The surface that this nanobody covered was mostly a spread of beta strands, where an exposed phenylalanine and tyrosine lay among acidic and basic side chains. It belonged to the sigma-54 modulation protein from Flavobacteriaceae.

The target sequence was: MIIEKNMKTNIQFVQMPTSETMKIYVQERLDKLFKKYDWIIRADVFFKKENDPKGKGKICDVELSLPGPKIYATSNAEKFEMAFKETLNDLEKQLKKRKQEMKPYI

The nanobody began as: EVQVVESGGGLVQPGGSLRLSCAASGFAAGEYIFRMGWYRQAPGNQHERVAIIIRNGRANYPDSVKGRFTISRDNAKNTGYLQMNSLKSEDTAVYYCATDVITPERKLLEYWGQGTQVTVSS

Here is the predicted structure of the unmutated complex.
Amino acid sequence: MIIEKNMKTNIQFVQMPTSETMKIYVQERLDKLFKKYDWIIRADVFFKKENDPKGKGKICDVELSLPGPKIYATSNAEKFEMAFKETLNDLEKQLKKRKQEMKPYI
Amino acid sequence: EVQVVESGGGLVQPGGSLRLSCAASGFAAGEYIFRMGWYRQAPGNQHERVAIIIRNGRANYPDSVKGRFTISRDNAKNTGYLQMNSLKSEDTAVYYCATDVITPERKLLEYWGQGTQVTVSS
């Protein structure tokens, strides 16, 4: 029942309480990404906070395991949802580039 | 257990340069550094992030140091560097290196050095 065993996704809230709402949101967005890039092996998502005088400090770090070199992105925003969206956008730019490198037949 | 040691701090005149080093060691099998960051704290102030770099070389800086500071890392040596140019008196602080390490259990753990003093003074 509590076995949320998604072999492709790992979500950690670093030194802060977990959020089931954020986990669901992240998983839904990652599932869409996995459908679009079905060669992604796994995703490791880390949420952390740090003090920031400009009101940011909500950090989302993501590592994607791929066939070949891993890709990485990080964002620092005012809200964790914003940080995750920014990080995901960065990763998709990198995925598009990797996909172009994998199209030698064209 | 991962240990982080900073070096390269010192006294320098305004307009001068310093290069800080951050050496990390003591990794268990399968551990690696995801992020290295430099933070600074002057007396009476909170920690301020001055640079971060993730494993693929992407770096971020706050406006206060952008264009003057450059972070880099050598993944093979588990070492990072902060090149600080055009130093100002307001850059005087203790500079700390912090590393975020990914474990084989897919956990992210944070390790801090003890800090190195940078003083910018005539």
């Amino acid at each position: 029942m509590i076995i949320e065993k998604n072999m492709k996704t790992n979500i950690q809230f670093v030194q802060m309480p977990t959020s089931e709402t954020m986990k669901i949101y992240v998983q839904e967005r990652l599932d869409k990404l996995f459908k679009k890039y079905d060669w992604i092996i796994r995703a490791d998502v880390f949420f952390k906070k740090e003090n920031d005088p400009k009101g940011k400090g909500k950090i989302c770090d993501v590592e994607l395991s791929l066939p070949g070199p891993k890709i990485y992105a990080t964002s620092n925003a005012e809200k964790f949802e914003m940080a995750f969206k920014e990080t995901l956008n960065d990763l998709e730019k990198q995925l598009k580039k990797r996909k172009q490198e994998m199209k030698p037949y064209i | 257990e991962v240990q982080v040691v900073e070096s390269g701090g010192g006294l320098v005149q305004p307009g001068g340069s310093l290069r800080l080093s951050c050496a990390a060691s003591g990794f268990a099998a399968g551990e690696y550094i995801f992020r290295m960051g430099w933070y600074r704290q002057a007396p009476g102030n909170q920690h301020e992030r001055v640079a971060i770099i993730i494993r693929n070389g992407r770096a971020n800086y706050p406006d206060s140091v952008k264009g003057r500071f450059t972070i880099s890392r050598d993944n093979a040596k588990n070492t990072g560097y902060l090149q600080m140019n055009s130093l100002k008196s307001e850059d005087t602080a203790v500079y700390y290196c912090a590393t975020d390490v990914i474990t084989p259990e897919r956990k992210l753990l944070e390790y801090w050095g003890q800090g190195t003093q940078v003083t910018v003074s005539s």

Residues were numbered sequentially along each chain, without an antibody numbering scheme. All structures and outcomes here came from a predictive model, so real binding may differ. Each round tested one mutation against the baseline, the best design up to that point.

The first round changed the binder's asparagine 56 to aspartate, in the CDR2 loop. The asparagine had rested against the target's Tyr72 and hydrogen-bonded to its backbone. The variant was superior by the score and became the baseline. Asp56 still touched Tyr72, while the backbone bond passed to the binder's Arg58. The new carboxylate may have helped position that arginine, though a salt bridge to the target's Lys54 was lost elsewhere.

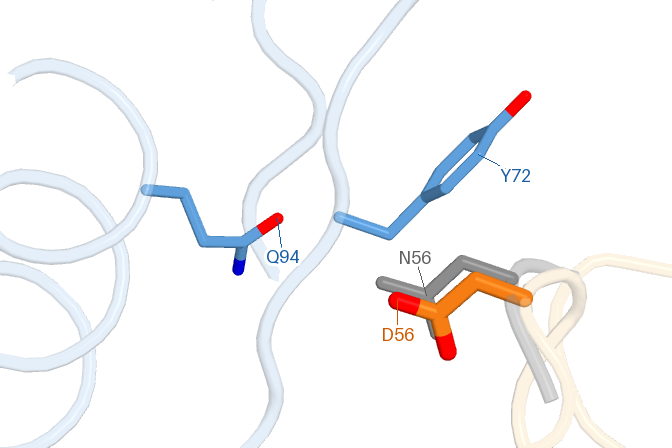
Asparagine 56 to aspartate, with the old side chain in gray, the new one in orange, and the target's Tyr72 and Gln94 in blue. Each close-up shows one of several predicted models, with close polar atoms joined by dashes; the text counts only contacts that most of the models share.

In the same loop came isoleucine 54 to leucine, at a residue that lay across the target's Tyr72, Ala73 and Thr74. By the score this was inferior, and isoleucine stayed. Leucine reached the same residues, so the contacts did not explain the difference; perhaps branching nearer the backbone fitted the strand better.

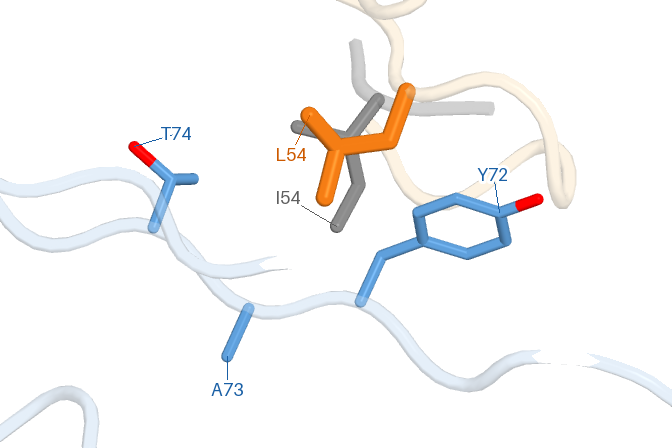
Isoleucine 54 to leucine, beside the target's Tyr72, Ala73 and Thr74.

The next round took isoleucine 54 to threonine, over that same stretch of strand. It proved far inferior, and the model could no longer place the binder reliably. Threonine kept the early branch but was smaller and polar, which suggested that nonpolar bulk mattered here.

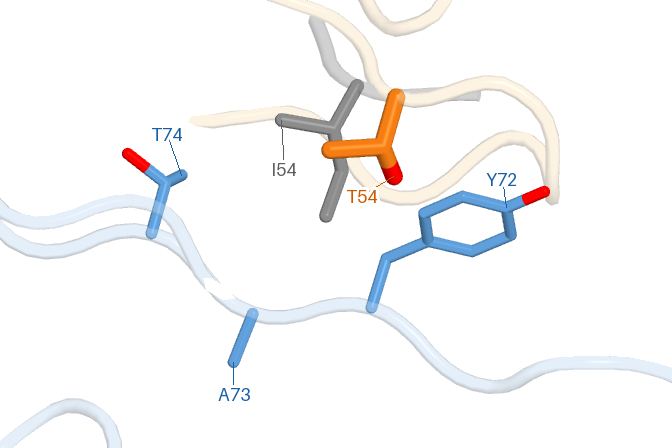
Isoleucine 54 to threonine, with the target's Tyr72, Ala73 and Thr74.

In CDR1, tyrosine 32 to aspartate replaced a side chain that hydrogen-bonded to the target's Glu63 and Lys70. The result was far inferior to the baseline. Asp32 found no lasting partner, and CDR2 lost some packing. Aspartate was probably too short, and its charge unwelcome near Glu63.

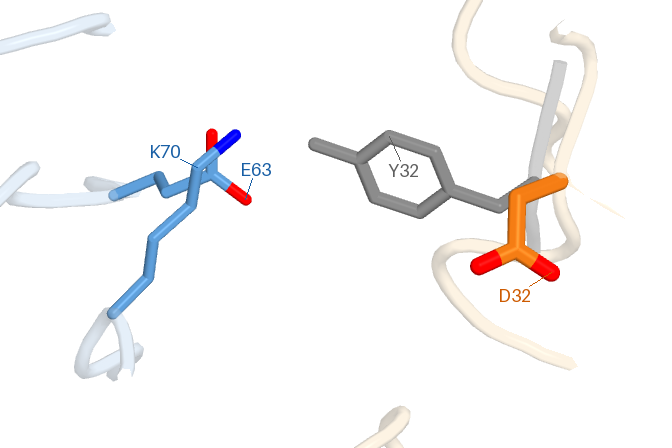
Tyrosine 32 to aspartate, near the target's Glu63 and Lys70.

Arginine 58 to leucine altered the CDR2 residue that bonded to the backbone of the target's Tyr72 and formed a salt bridge with Asp90 on a target helix. This scored as far inferior, with no dependable placement of the binder. Leucine could supply neither polar interaction, a likely reason for the drop.

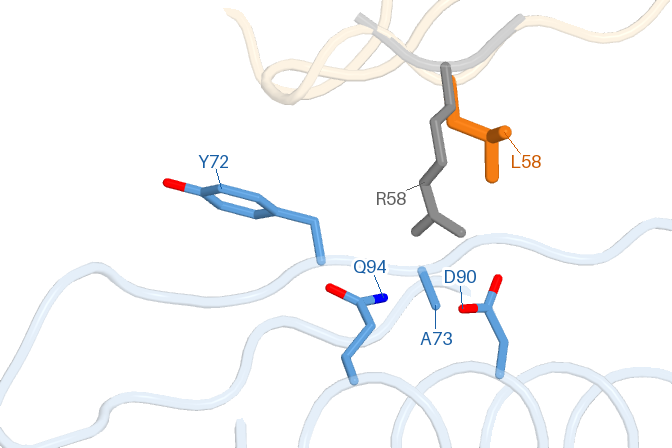
Arginine 58 to leucine, overlaid on the earlier pose by the target's Tyr72 and Asp90.

In CDR3, the following round changed leucine 108 to methionine. The leucine had covered the target's Val14 and Phe46, while its backbone bonded to Gln12. Methionine was superior by the score and was carried forward. It preserved those contacts and also reached the target's Asp61, presumably because its longer, flexible chain extended farther across the sheet.

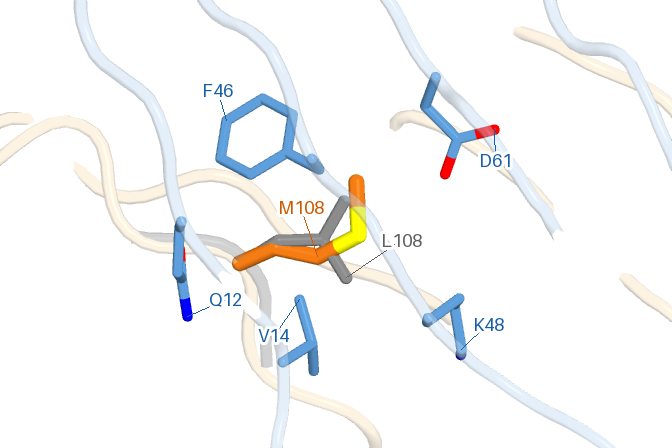
Leucine 108 to methionine, among the target's Gln12, Val14, Phe46 and Asp61.

Isoleucine 54 to glutamine returned to CDR2, where the isoleucine now touched the target's Tyr72 and Thr74. The score marked it as far inferior. Glutamine hydrogen-bonded to Tyr72 but let go of Thr74, and links to the target's Lys70 and Asp52 disappeared. A new hydrogen bond apparently could not replace the nonpolar fit.

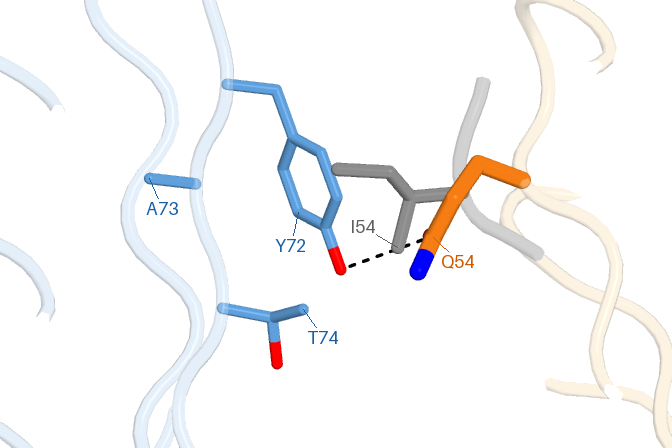
Isoleucine 54 to glutamine, facing the target's Tyr72, Ala73 and Thr74.

Then came tyrosine 32 to histidine. The tyrosine had leaned on the target's Glu63 and bonded to both it and Lys70. This variant was superior, and histidine joined the baseline. Only the hydrogen bond to Glu63 remained, so the gain was not evident from the contacts. A compact ring able to donate that bond may have been enough, something aspartate could not offer.

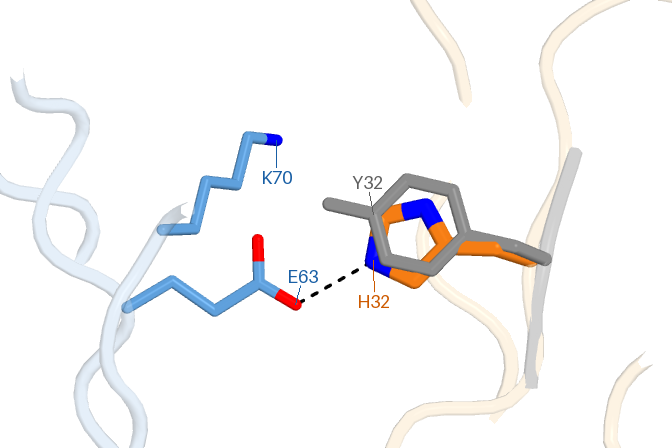
Tyrosine 32 to histidine, beside the target's Glu63 and Lys70.

Isoleucine 102 to lysine changed a CDR3 residue seated against the target's Phe46 and Glu63. It was far inferior by the score, and the arrangement of the complex became uncertain. Despite the acidic groups nearby, this spot seemed to need nonpolar cover for the phenylalanine ring.

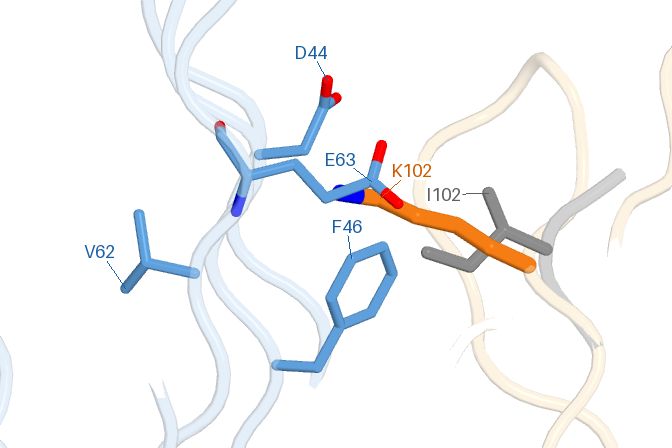
Isoleucine 102 to lysine, overlaid on the earlier pose by the target's Asp44, Phe46 and Glu63.

Farther along CDR3, glutamate 110 to tyrosine replaced a salt-bridge partner of the target's Lys48. The outcome was a far inferior design. Tyrosine lay against the lysine, but the binder shifted and lost contacts at the target's Val14, Asp52 and Tyr72. The charge pair had probably helped hold the whole interface in register.

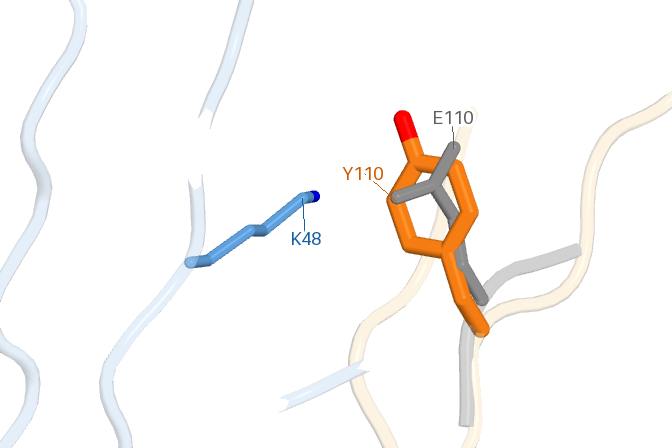
Glutamate 110 to tyrosine, next to the target's Lys48.

Lysine 107 to serine involved a CDR3 residue that only grazed the target's Gln12 and Phe46. Serine came out inferior and was not kept. It brushed the same residues just as lightly, leaving the loss unexplained by contacts.

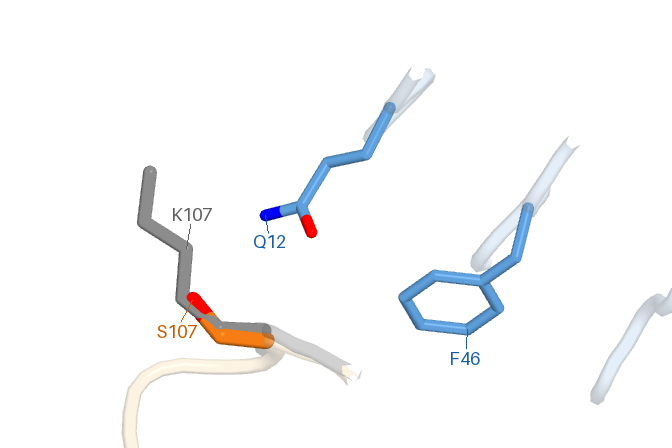
Lysine 107 to serine, near the target's Gln12 and Phe46.

Back in CDR1, the mutation was phenylalanine 34 to arginine. The ring had sat centrally, against the target's Asp61, Glu63, Tyr72 and Thr74. Arginine was far inferior by the score, and no convincing complex emerged. Although its charge complemented the acids, it probably could not reproduce the ring's broad packing.

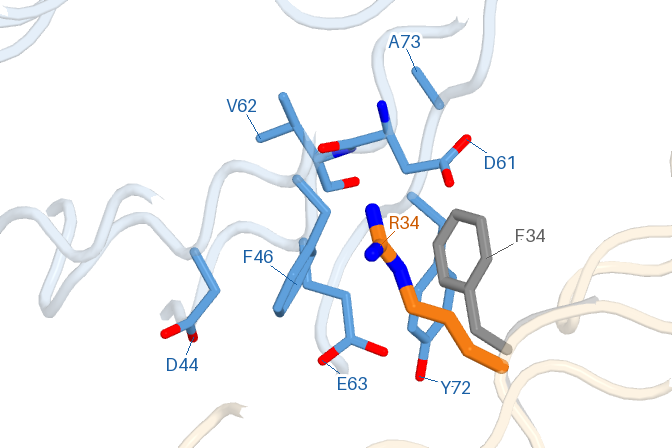
Phenylalanine 34 to arginine, overlaid on the earlier pose by the target's Asp61, Glu63 and Tyr72.

Isoleucine 102 to arginine revisited the binder's contact with the target's Phe46 and Glu63. This too was far inferior, leaving the binder's position unresolved. Together with the lysine result, it suggested that long, positive side chains did not suit this patch.

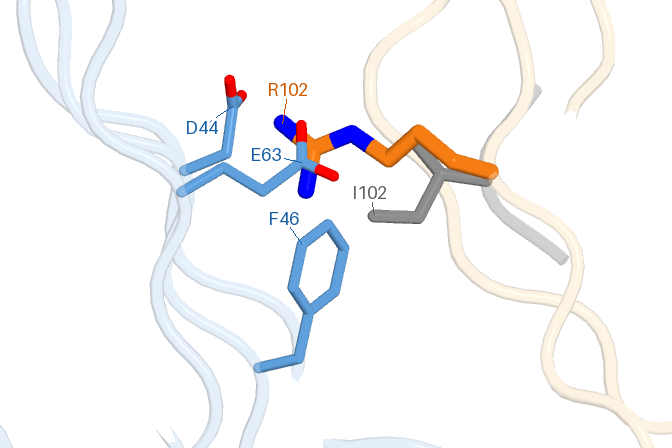
Isoleucine 102 to arginine, overlaid on the earlier pose by the target's Asp44, Phe46 and Glu63.

Phenylalanine 34 to histidine exchanged the ring that spanned the target's Asp61, Glu63, Tyr72 and Thr74. By the score the variant was far inferior, and its docking was unreliable. A ring alone was apparently insufficient when it was smaller and more polar.

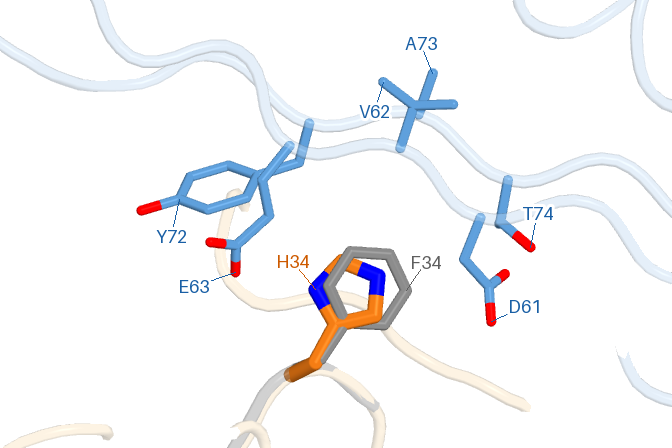
Phenylalanine 34 to histidine, overlaid on the earlier pose by the target's Asp61, Glu63, Tyr72 and Thr74.

Another round changed aspartate 56 to glutamate, where the binder's aspartate rested on the target's Tyr72. The longer acid was inferior, so aspartate remained. Glu56 still touched Tyr72 and the binder's Arg55 gained a hydrogen bond there, but Met108 lost contact with the target's Val14. With charge unchanged, the extra length may have disturbed how the binder sat.

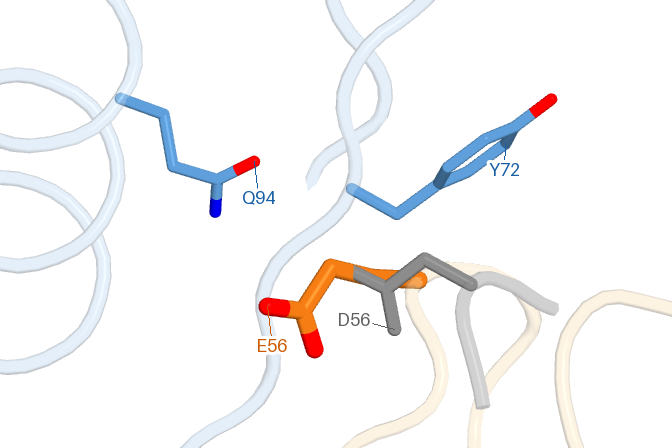
Aspartate 56 to glutamate, with the target's Tyr72 and Gln94.

Lysine 107 to tyrosine put a ring where the binder had made only glancing contact with the target's Gln12 and Phe46. It scored as far inferior and gave no trustworthy pose. Since serine had also lost ground, lysine may have contributed through its charge or the loop's shape, though its contacts did not show how.

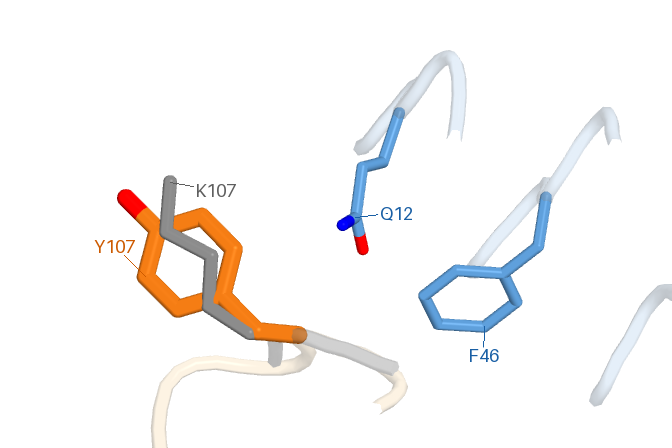
Lysine 107 to tyrosine, overlaid on the earlier pose by the target's Gln12 and Phe46.

In CDR1, arginine 35 to tyrosine replaced a residue that paired with the target's Asp61 and bonded to Thr74, while lying near the similarly charged Lys48. Tyrosine was far inferior, and the model settled on no clear binding mode. Losing the salt bridge likely outweighed any relief from repulsion.

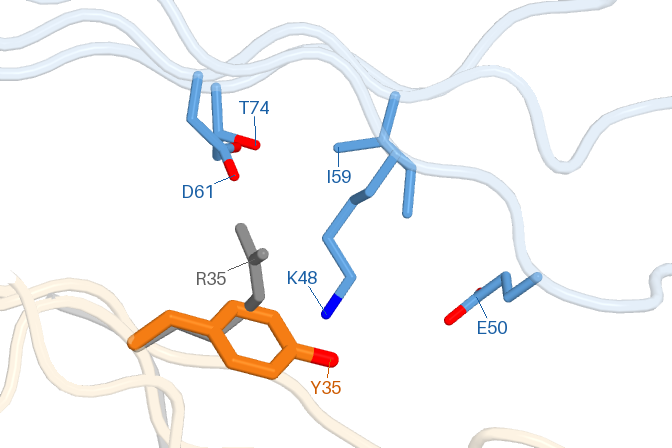
Arginine 35 to tyrosine, overlaid on the earlier pose by the target's Lys48, Asp61 and Thr74.

Isoleucine 54 to arginine brought a charge to the binder's contact with the target's Tyr72, Ala73 and Thr74. The score was far inferior to the baseline's, and the placement was doubtful. As with threonine and glutamine, a polar group seemed a poor substitute for hydrocarbon on this strand.

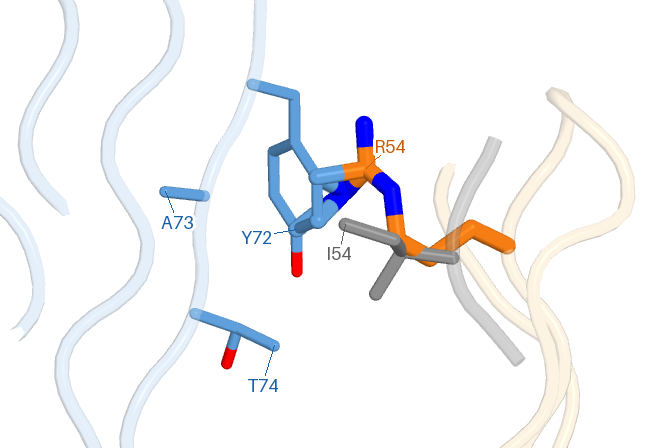
Isoleucine 54 to arginine, beside the target's Tyr72, Ala73 and Thr74.

Phenylalanine 34 to methionine substituted a flexible chain for the ring lying on the target's Asp61, Glu63, Tyr72 and Thr74. It was far inferior by the score, with no well-defined complex. Considered alongside arginine and histidine, it implied that the site needed both nonpolar character and a broad, flat shape.

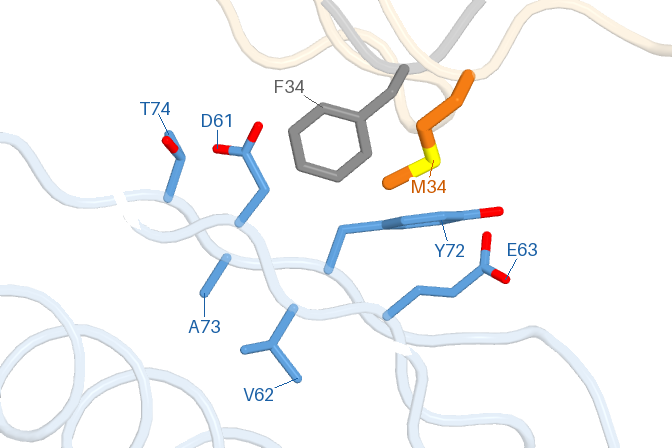
Phenylalanine 34 to methionine, among the target's Asp61, Glu63, Tyr72 and Thr74.

The best design overall combined asparagine 56 to aspartate, leucine 108 to methionine and tyrosine 32 to histidine. It was far superior to the starting nanobody by the score, and its interface was predicted with confidence.

Its sequence was: EVQVVESGGGLVQPGGSLRLSCAASGFAAGEHIFRMGWYRQAPGNQHERVAIIIRDGRANYPDSVKGRFTISRDNAKNTGYLQMNSLKSEDTAVYYCATDVITPERKMLEYWGQGTQVTVSS

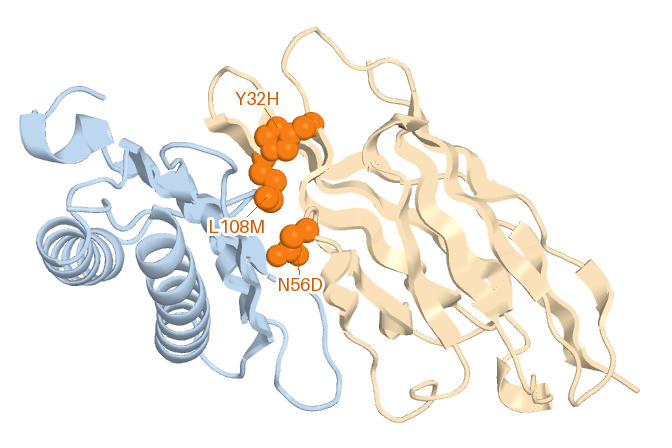
The whole final complex, with the target in pale blue, the binder in pale orange, and the side chains that differ from the start as orange spheres.

What the predictions favored against this target was a closely fitted nonpolar center. On the binder, that meant the flat ring of Phe34 and the branched Ile54 over the target's Tyr72 and Thr74, with Ile102 and the flexible Met108 covering the target's Phe46.

Around that center, they favored matched polar partners: the binder's Arg35, Arg58 and Glu110 opposite the target's Asp61, Asp90 and Lys48, respectively. They also preferred a compact hydrogen-bonding ring at binder position 32, a short acid at 56 and, for less clear reasons, lysine at 107. The changes to avoid were those that broke these salt bridges, set an acid at position 32 against the target's Glu63, or put polar or charged side chains into the nonpolar center, even where nearby target acids seemed to invite a positive charge.